# Fitting an antibody to the surface of MsrA

How can one binder suit a surface where aromatic rings, charged side chains and exposed backbone lie side by side? Rings invite nonpolar packing, while charges and backbone groups need partners to replace the water they lose. That is the problem posed by this site on bacterial peptide methionine sulfoxide reductase MsrA, an enzyme that repairs oxidized methionine.

The target sequence: MSEIAVFGAGCFWGVEERFRTLSGVNSTEVGYCGGNLPNPSYKEVCTGTTDHAEVVKIDFNPRDITYRELLDIFFRSHNPTTLNRQGPDVGTQYRSVVFYSTEEQKVIAEEVLKEQQESGRFDLPIVTQIVELNNYFAAEEYHQKYLYKKGVTSCGL

The starting antibody Fv: VH: QVQLVQSGAEVKKPGASVKVSCKGSGYTSTDDAIHWVRQAPGQRLEWIGEILAINGKAKYNQKFKGRVTLTVDISASTAYMELSSLRSEDTAVYYCARSDLGSARGLSLDIWGQGTLVTVSS VL: DVVMTQSPLSLPVTPGEPASISCRSSQSSEDEDEFIFINWYLQKPGQSPQLLIYGDSNRASGVPDRFSGSGSGTDFTLKISRVEAEDVGVYYCMQATLSSITFGQGTKVEIK

Modelled complex:
Amino acid sequence: MSEIAVFGAGCFWGVEERFRTLSGVNSTEVGYCGGNLPNPSYKEVCTGTTDHAEVVKIDFNPRDITYRELLDIFFRSHNPTTLNRQGPDVGTQYRSVVFYSTEEQKVIAEEVLKEQQESGRFDLPIVTQIVELNNYFAAEEYHQKYLYKKGVTSCGL
Amino acid sequence: QVQLVQSGAEVKKPGASVKVSCKGSGYTSTDDAIHWVRQAPGQRLEWIGEILAINGKAKYNQKFKGRVTLTVDISASTAYMELSSLRSEDTAVYYCARSDLGSARGLSLDIWGQGTLVTVSS
Amino acid sequence: DVVMTQSPLSLPVTPGEPASISCRSSQSSEDEDEFIFINWYLQKPGQSPQLLIYGDSNRASGVPDRFSGSGSGTDFTLKISRVEAEDVGVYYCMQATLSSITFGQGTKVEIK
């Protein structure tokens, strides 16, 4: 059994590693989503002119990890209060965004966002976009599991 | 704010070893790599190697393999470069620099230490 | 080994005028297992290098918009649209891959 979640939270190299090793995650893929250029290259997306976000696509087993649990990790693992930026990485490609696949995912994402906003964890308003999944393109193989290939995580999974 | 502060200047004789420290403040990311780069007088920047903050895995420029050892003390937020069998041509300023591997700048050196002059003379 | 070749090696400039520095890689970025990215650094007199441009064309935080990077394949350019006195120093291009880092020779920019 599998379900798909698609999140943008800044540079996808770090974002993928946060989800790749989670119990209940079957696989991850980094890609580009939500922009107006089909089959974009990494260098094209990095111009900031395509409106694509860098995203991780997470294939997960909802019996083992829920969409809500993934969203909790998503909000814990980046700054969701900076418009079109993640730290020093500036551009629409680095925006905080949830691309939902189903109406149930949309409702859950909106609920979690509201909970996070009300939690007192953040000094500024959450600016995370919640939009329908559209125009997803896988990134080049070079980018897949980037930190794992760089040696950040021990091998032998 | 991330800063890298290096140990002070060293004067060494040929054949000795030197160990330069690079202490970070404000970096707690497990995704950081610490690079070492040197600059001999009037010469270009030369990459020595990198070490991963989280696990101490290192990669070396082949030119220095066998003479350089990179280490990290995660609890002290400090990286070290040790260069052995020093020669006069090793006289240079030695820099540490950070790469935030999990960011868009992950193949760049976005934070640099102040440099450590190592002088090798007889 | 990859060789990074900068041109010119010395660039006297007049404040207010544009300047351009070229960087050529001996290796193409067409290798499927290894993307090649060009970064630019400025080393002001007596200072450590500082990142100006990463990923060919992205300005680092706090870098003025008079600096721009461009290029593809093996040929890359750093431009300064209007040189200021504070822009003097040595400019380095750098090629980075997963496995290695190589710097160009440097271009010394100074006021004439």

All structures here are predictions, and every effect on binding is computed from them rather than measured. Numbering runs sequentially along each chain. Antibody residues are marked heavy or light, and unmarked residues belong to MsrA. Each mutant is compared with the template, the best design so far.

## Heavy CDR-H3 and its neighbors

What happens with heavy L107->E, which puts an acid where leucine lies against target W13? Computed binding goes up, and this mutant becomes the template. The glutamate trades the tryptophan contact for a salt bridge with K150, which probably explains the gain.

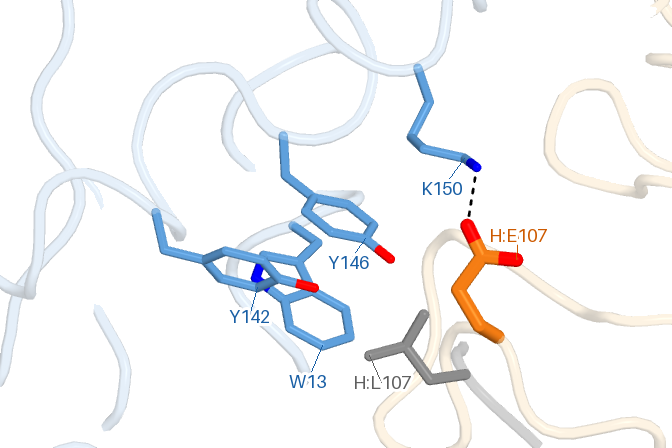
Heavy L107->E is shown with the old side chain in gray, the new in orange, and target W13, Y142, Y146 and K150 in blue. In every panel, a dashed line is a polar contact in that particular model; some don't hold up in repeat predictions, and the text doesn't count them.

How does heavy G102->F + heavy R105->L + heavy E107->H + light A60->F fare? The glycine makes a backbone hydrogen bond with G14, the arginine rests on P88, the glutamate pairs with K150, and the CDR-L2 alanine has no lasting contact. The result is a predicted gain, and all four mutations are kept. Heavy F102 meets G14, R18 and L147, heavy L105 stays on P88, heavy H107 lies against W13, and light F60 remains free. Added ring packing plausibly outweighs the lost polar bonds, though no single mutation can be credited.

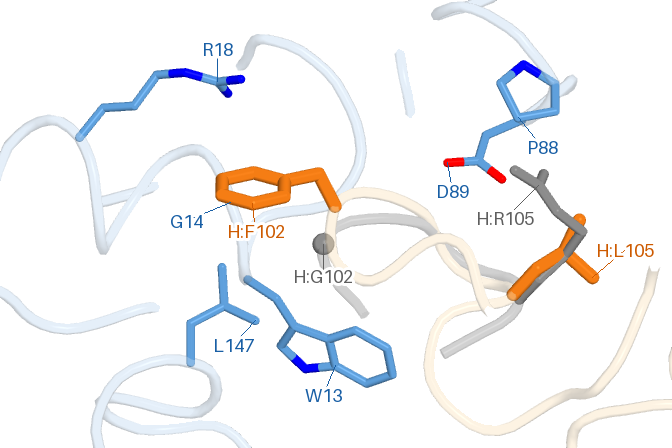
Heavy G102->F + heavy R105->L appear with target G14, R18, P88 and L147.

What about heavy I54->W + heavy F102->V + heavy S103->W? The CDR-H2 isoleucine touches V152, the phenylalanine covers G14, R18 and L147, and the serine grazes C11, W13, P88 and D89. Computed binding falls sharply, so the template stands. Heavy W54 keeps V152 and heavy W103 finds Q86, G87 and P88, but heavy V102 hardly reaches the target, and heavy L52 loses V152. Bulk elsewhere apparently does not replace the missing ring.

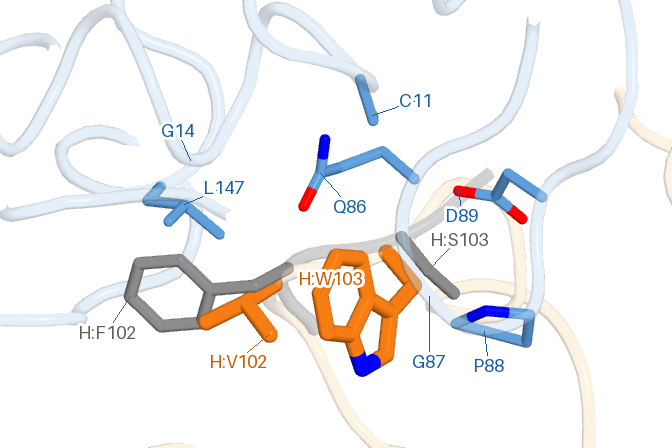
Heavy S103->W + heavy F102->V are drawn with target G14, Q86, G87, P88 and L147.

## Heavy CDR-H2 and the target backbone

Heavy N55 hydrogen-bonds to the backbone of G151 and V152 and touches C155, so what does heavy N55->V do? It is predicted to destabilize the complex and is dropped. Valine only brushes G151, and its side chain cannot form hydrogen bonds, the likely cause of the loss.

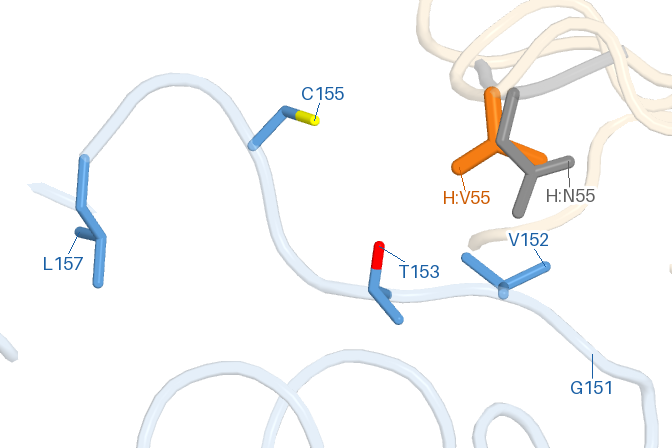
Heavy N55->V is shown beside target G151, V152 and C155.

Where does heavy N55->D + heavy K59->I + heavy A104->V + light S57->I lead? Besides that asparagine, it replaces a lysine bonded to the K150 backbone, an alanine that touches Y94 and bonds to D89 through its backbone, and a serine without steady contacts. The calculation disfavors it, and the template stays. Heavy V104 adds packing on D89, but heavy D55, heavy I59 and light I57 merely skim the target. Lost hydrogen bonds may be responsible, since neither aspartate nor isoleucine has a side-chain donor.

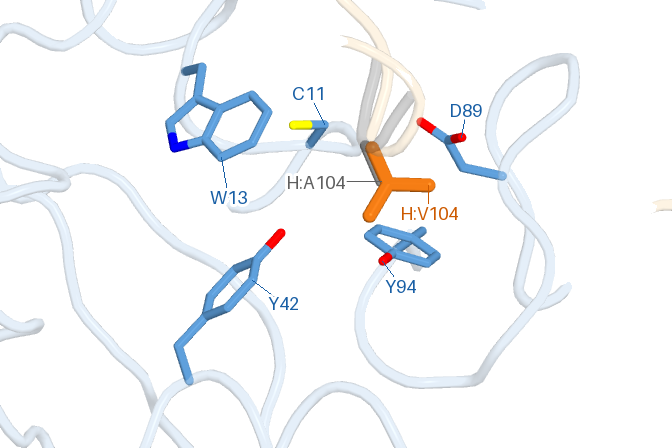
Heavy A104->V appears with target Y42, D89 and Y94.

## The light-chain loops and the heavy loops beside them

What follows from light F35->P, at a CDR-L1 ring resting on Y142? Computed binding is about level, and the mutation is not adopted. Proline also lies against Y142, suggesting that this contact does not require an aromatic partner.

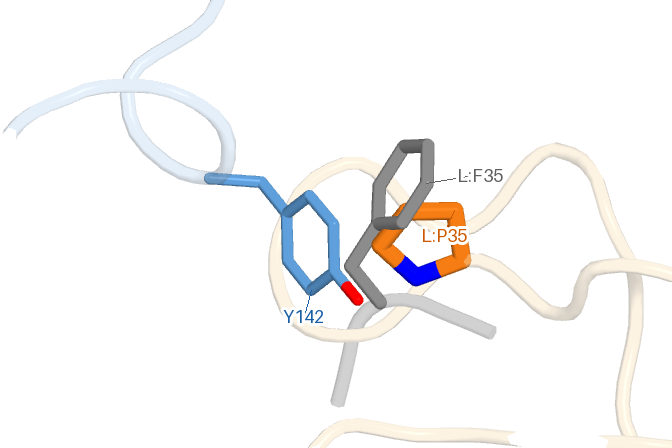
Light F35->P is drawn next to target Y142.

How does the complex respond to heavy L101->K + light S57->G, where the leucine leans on K150 and the CDR-L2 serine has no regular partner? The predicted loss is large, and the template is retained. No reliable pose emerges, so new contacts cannot be read. Repulsion between the new lysine and K150 is plausible, but the glycine may also matter.

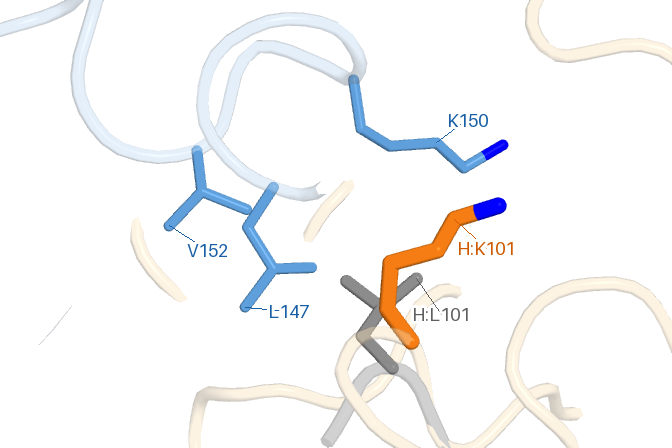
Heavy L101->K is laid onto the template's pose near target L147, K150 and V152.

What would you expect of heavy D100->P + light E30->D, given that the old aspartate only grazes P88 and the glutamate holds no contact? The pair is predicted to stabilize the complex and is carried forward. Neither new residue steadily touches MsrA, yet heavy S103 gains a hydrogen bond to D89 and light F35 gains packing on K43. Proline may shape CDR-H3 favorably, but direct contacts do not explain the result.

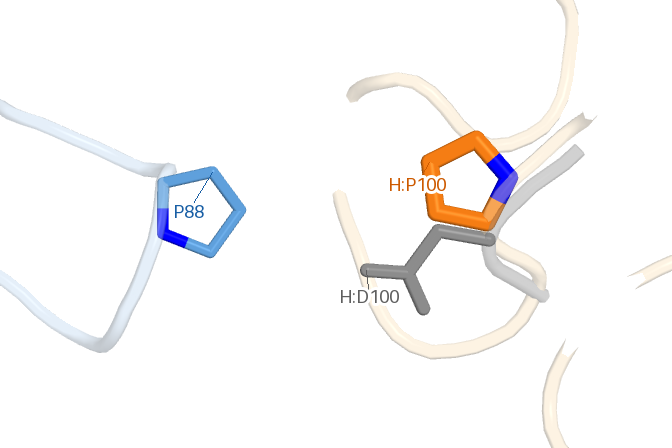
Heavy D100->P is shown with target P88.

And heavy A104->I + light F35->L + light L98->G? The alanine meets D89 and Y94, and the phenylalanine Y42, K43 and Y142. The CDR-L3 leucine covers Y142 and Y146 while its backbone bonds to K150. Computed binding goes down steeply, and none is kept. Heavy I104 adds packing and light L35 touches Y142 and H143, but light G98 retains only a faint contact with Y142. Uncovering the tyrosines seems the likeliest cause.

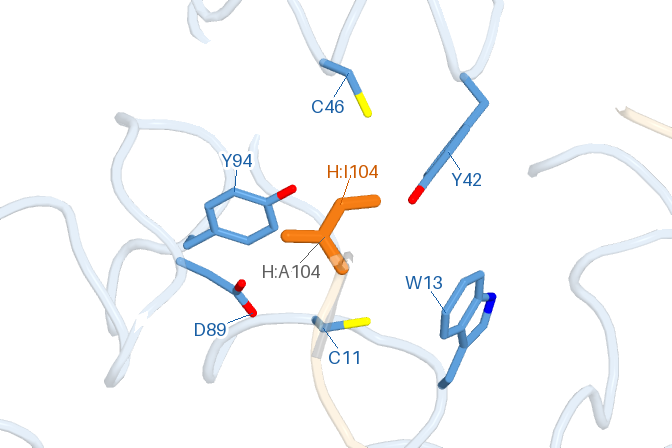
Heavy A104->I appears among target Y42, D89 and Y94.

What comes of light S29->T, at a CDR-L1 serine with no persistent contact? The calculation finds little difference, so the template stays. Threonine just reaches K43, probably too lightly to matter.

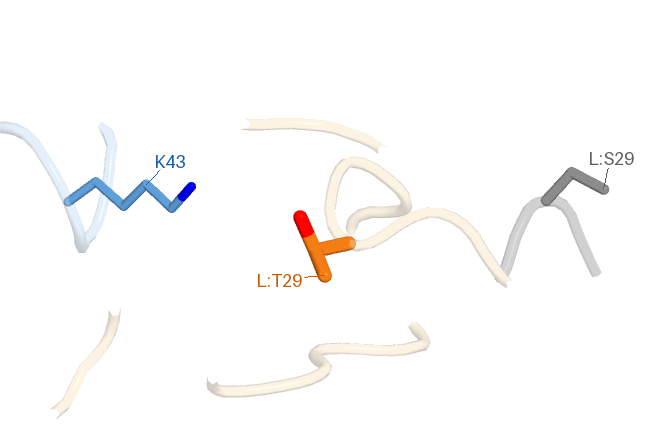
Light S29->T is shown near target K43, with the old binder laid onto the new pose.

How about heavy D32->S, removing a CDR-H1 charge that has no target partner? Predicted binding hardly moves, and the aspartate remains. The serine is likewise unengaged, although light F35 picks up H143.

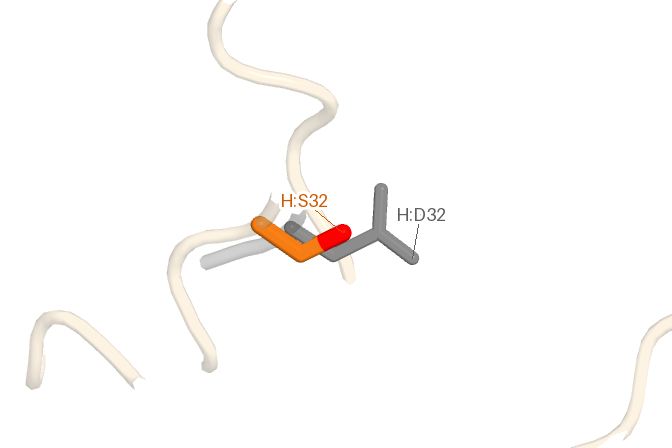
Heavy D32->S is shown with no target residue close enough to draw.

What is the effect of heavy S103->V + light D33->P + light E34->R + light F35->K? The serine bonds to D89, both acids skim Y142, and the ring contacts Y42, K43 and Y142. This mutant is strongly disfavored by the calculation and set aside. The pose shifts: heavy V103 meets P88 and the G156 backbone, light P33 and light R34 reach W13, and light K35 leaves the tyrosines. The lost D89 bond and a more positive CDR-L1 near K43 could both contribute.

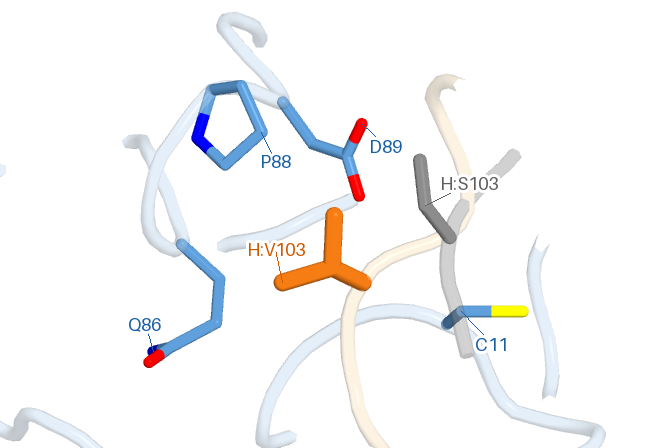
Heavy S103->V is drawn with target C11, Q86, P88 and D89.

## Around target K150, P88 and the tyrosines

What does heavy E50->Y + heavy N55->A + light L98->D bring? The glutamate forms a salt bridge with K150, the asparagine bonds to the G151 backbone, and the leucine engages Y142, Y146 and K150. A large predicted loss leaves the template in place. Light D98 now pairs with K150, but heavy Y50 and heavy A55 scarcely make contact. The new bridge apparently cannot repay the lost bonds and packing.

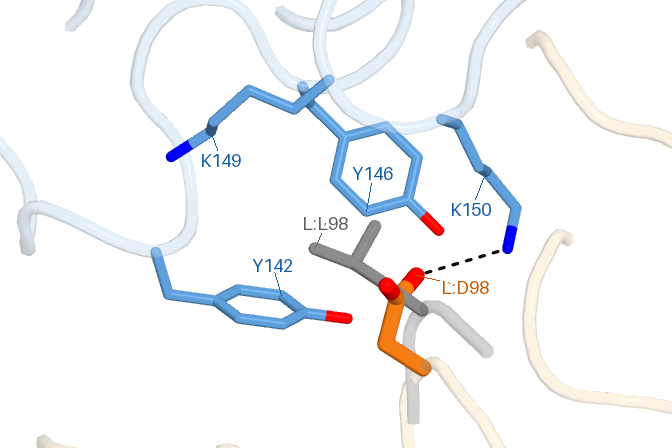
Light L98->D appears with target Y142, Y146, K149 and K150.

Heavy L105 sits against P88, so how does heavy L105->M compare? Computed binding is essentially unchanged, and leucine stays. Methionine makes the same contact, suggesting that either nonpolar chain serves.

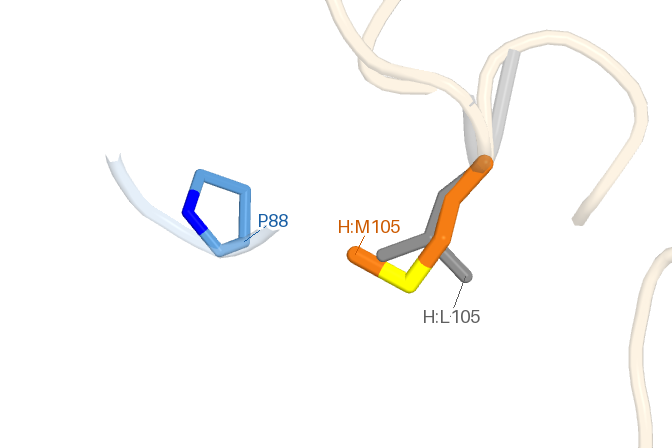
Heavy L105->M is shown beside target P88.

What happens with heavy S29->F + light F35->L + light L98->M? The CDR-H1 serine is unengaged, the phenylalanine touches Y42, K43 and Y142, and the leucine meets Y142, Y146 and K150. The calculation favors this mutant, making it the template. Heavy F29 finds no partner, while light L35 lies along E140, Y142 and H143. Light M98 keeps the leucine's contacts, adding packing on K149 and K150 and a backbone hydrogen bond to Y142. Its longer reach may help, though its effect is not isolated.

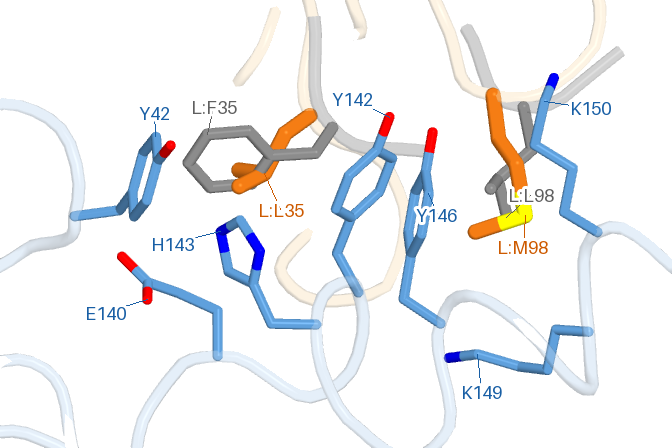
Light L98->M + light F35->L are drawn with target E140, Y142, H143, Y146, K149 and K150.

What about heavy S108->A, at a CDR-H3 serine lacking steady contact? There is no clear predicted gain or loss, and the template stands. Alanine does not engage MsrA either.

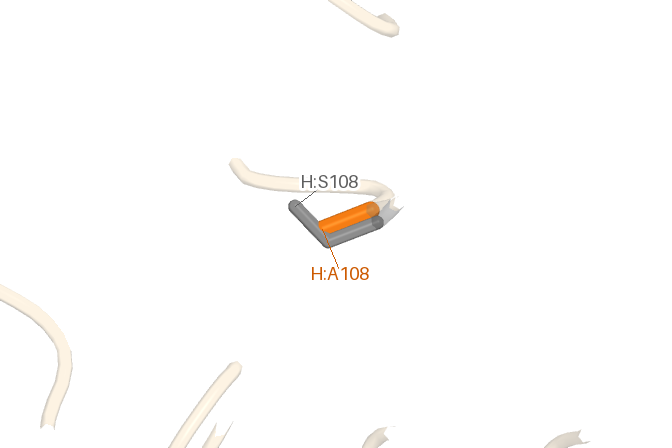
Heavy S108->A is shown without any target residue in drawing range.

How does heavy T30->I + heavy G106->L + light M98->L turn out? The threonine has no partner, the glycine brushes W13 and Y146, and the methionine spans Y142, Y146, K149 and K150. Computed binding stays about even, so the template is kept. Heavy I30 remains free, heavy L106 gains packing on W13 and K150, and light L98 holds Y146 and K150. Y142, however, loses its contacts with light 98, light F37 and heavy H107, so gains and losses may cancel.

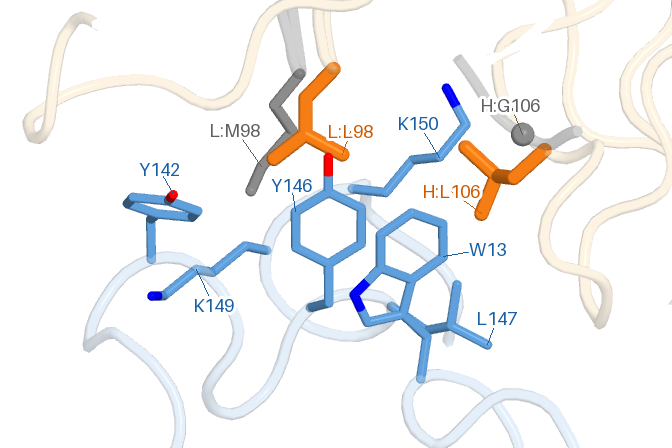
Light M98->L + heavy G106->L appear with target W13, Y142, Y146 and K150.

## The interface as a whole

The best design carries heavy S29->F + heavy D100->P + heavy G102->F + heavy R105->L + heavy L107->H + light E30->D + light F35->L + light A60->F + light L98->M. It shows a large predicted gain over the start, with a confidently modelled interface.

Its sequence: VH: QVQLVQSGAEVKKPGASVKVSCKGSGYTFTDDAIHWVRQAPGQRLEWIGEILAINGKAKYNQKFKGRVTLTVDISASTAYMELSSLRSEDTAVYYCARSPLFSALGHSLDIWGQGTLVTVSS VL: DVVMTQSPLSLPVTPGEPASISCRSSQSSDDEDELIFINWYLQKPGQSPQLLIYGDSNRFSGVPDRFSGSGSGTDFTLKISRVEAEDVGVYYCMQATMSSITFGQGTKVEIK

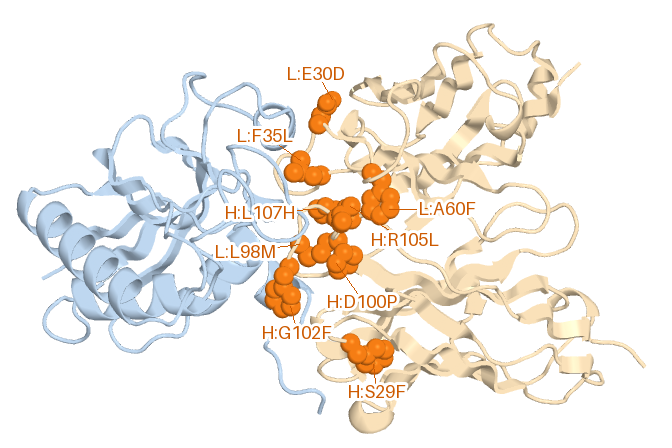
The whole final complex shows the target in pale blue, the binder in pale orange, and side chains changed from the start as orange spheres.

What, then, does MsrA want? The predictions favor polar anchors: an acid at heavy 50 for K150, another at light 56 for K43, asparagine at heavy 55 for the G151 and V152 backbone, and serine at heavy 103 for D89. Of these, only the asparagine is tested alone.

Around the anchors, they favor rings at heavy 102 against G14 and L147, at heavy 107 against W13 and Y142, and at light 37 against Y42 and Y142. Leucine suits heavy 101, methionine or leucine suits light 98, and light 35 accepts several nonpolar shapes. They disfavor removing the hydrogen-bond donor at heavy 55 and, judging from combined mutations only, shrinking heavy 102, placing glycine or an acid at light 98, or adding positive charge at heavy 101 or in CDR-L1.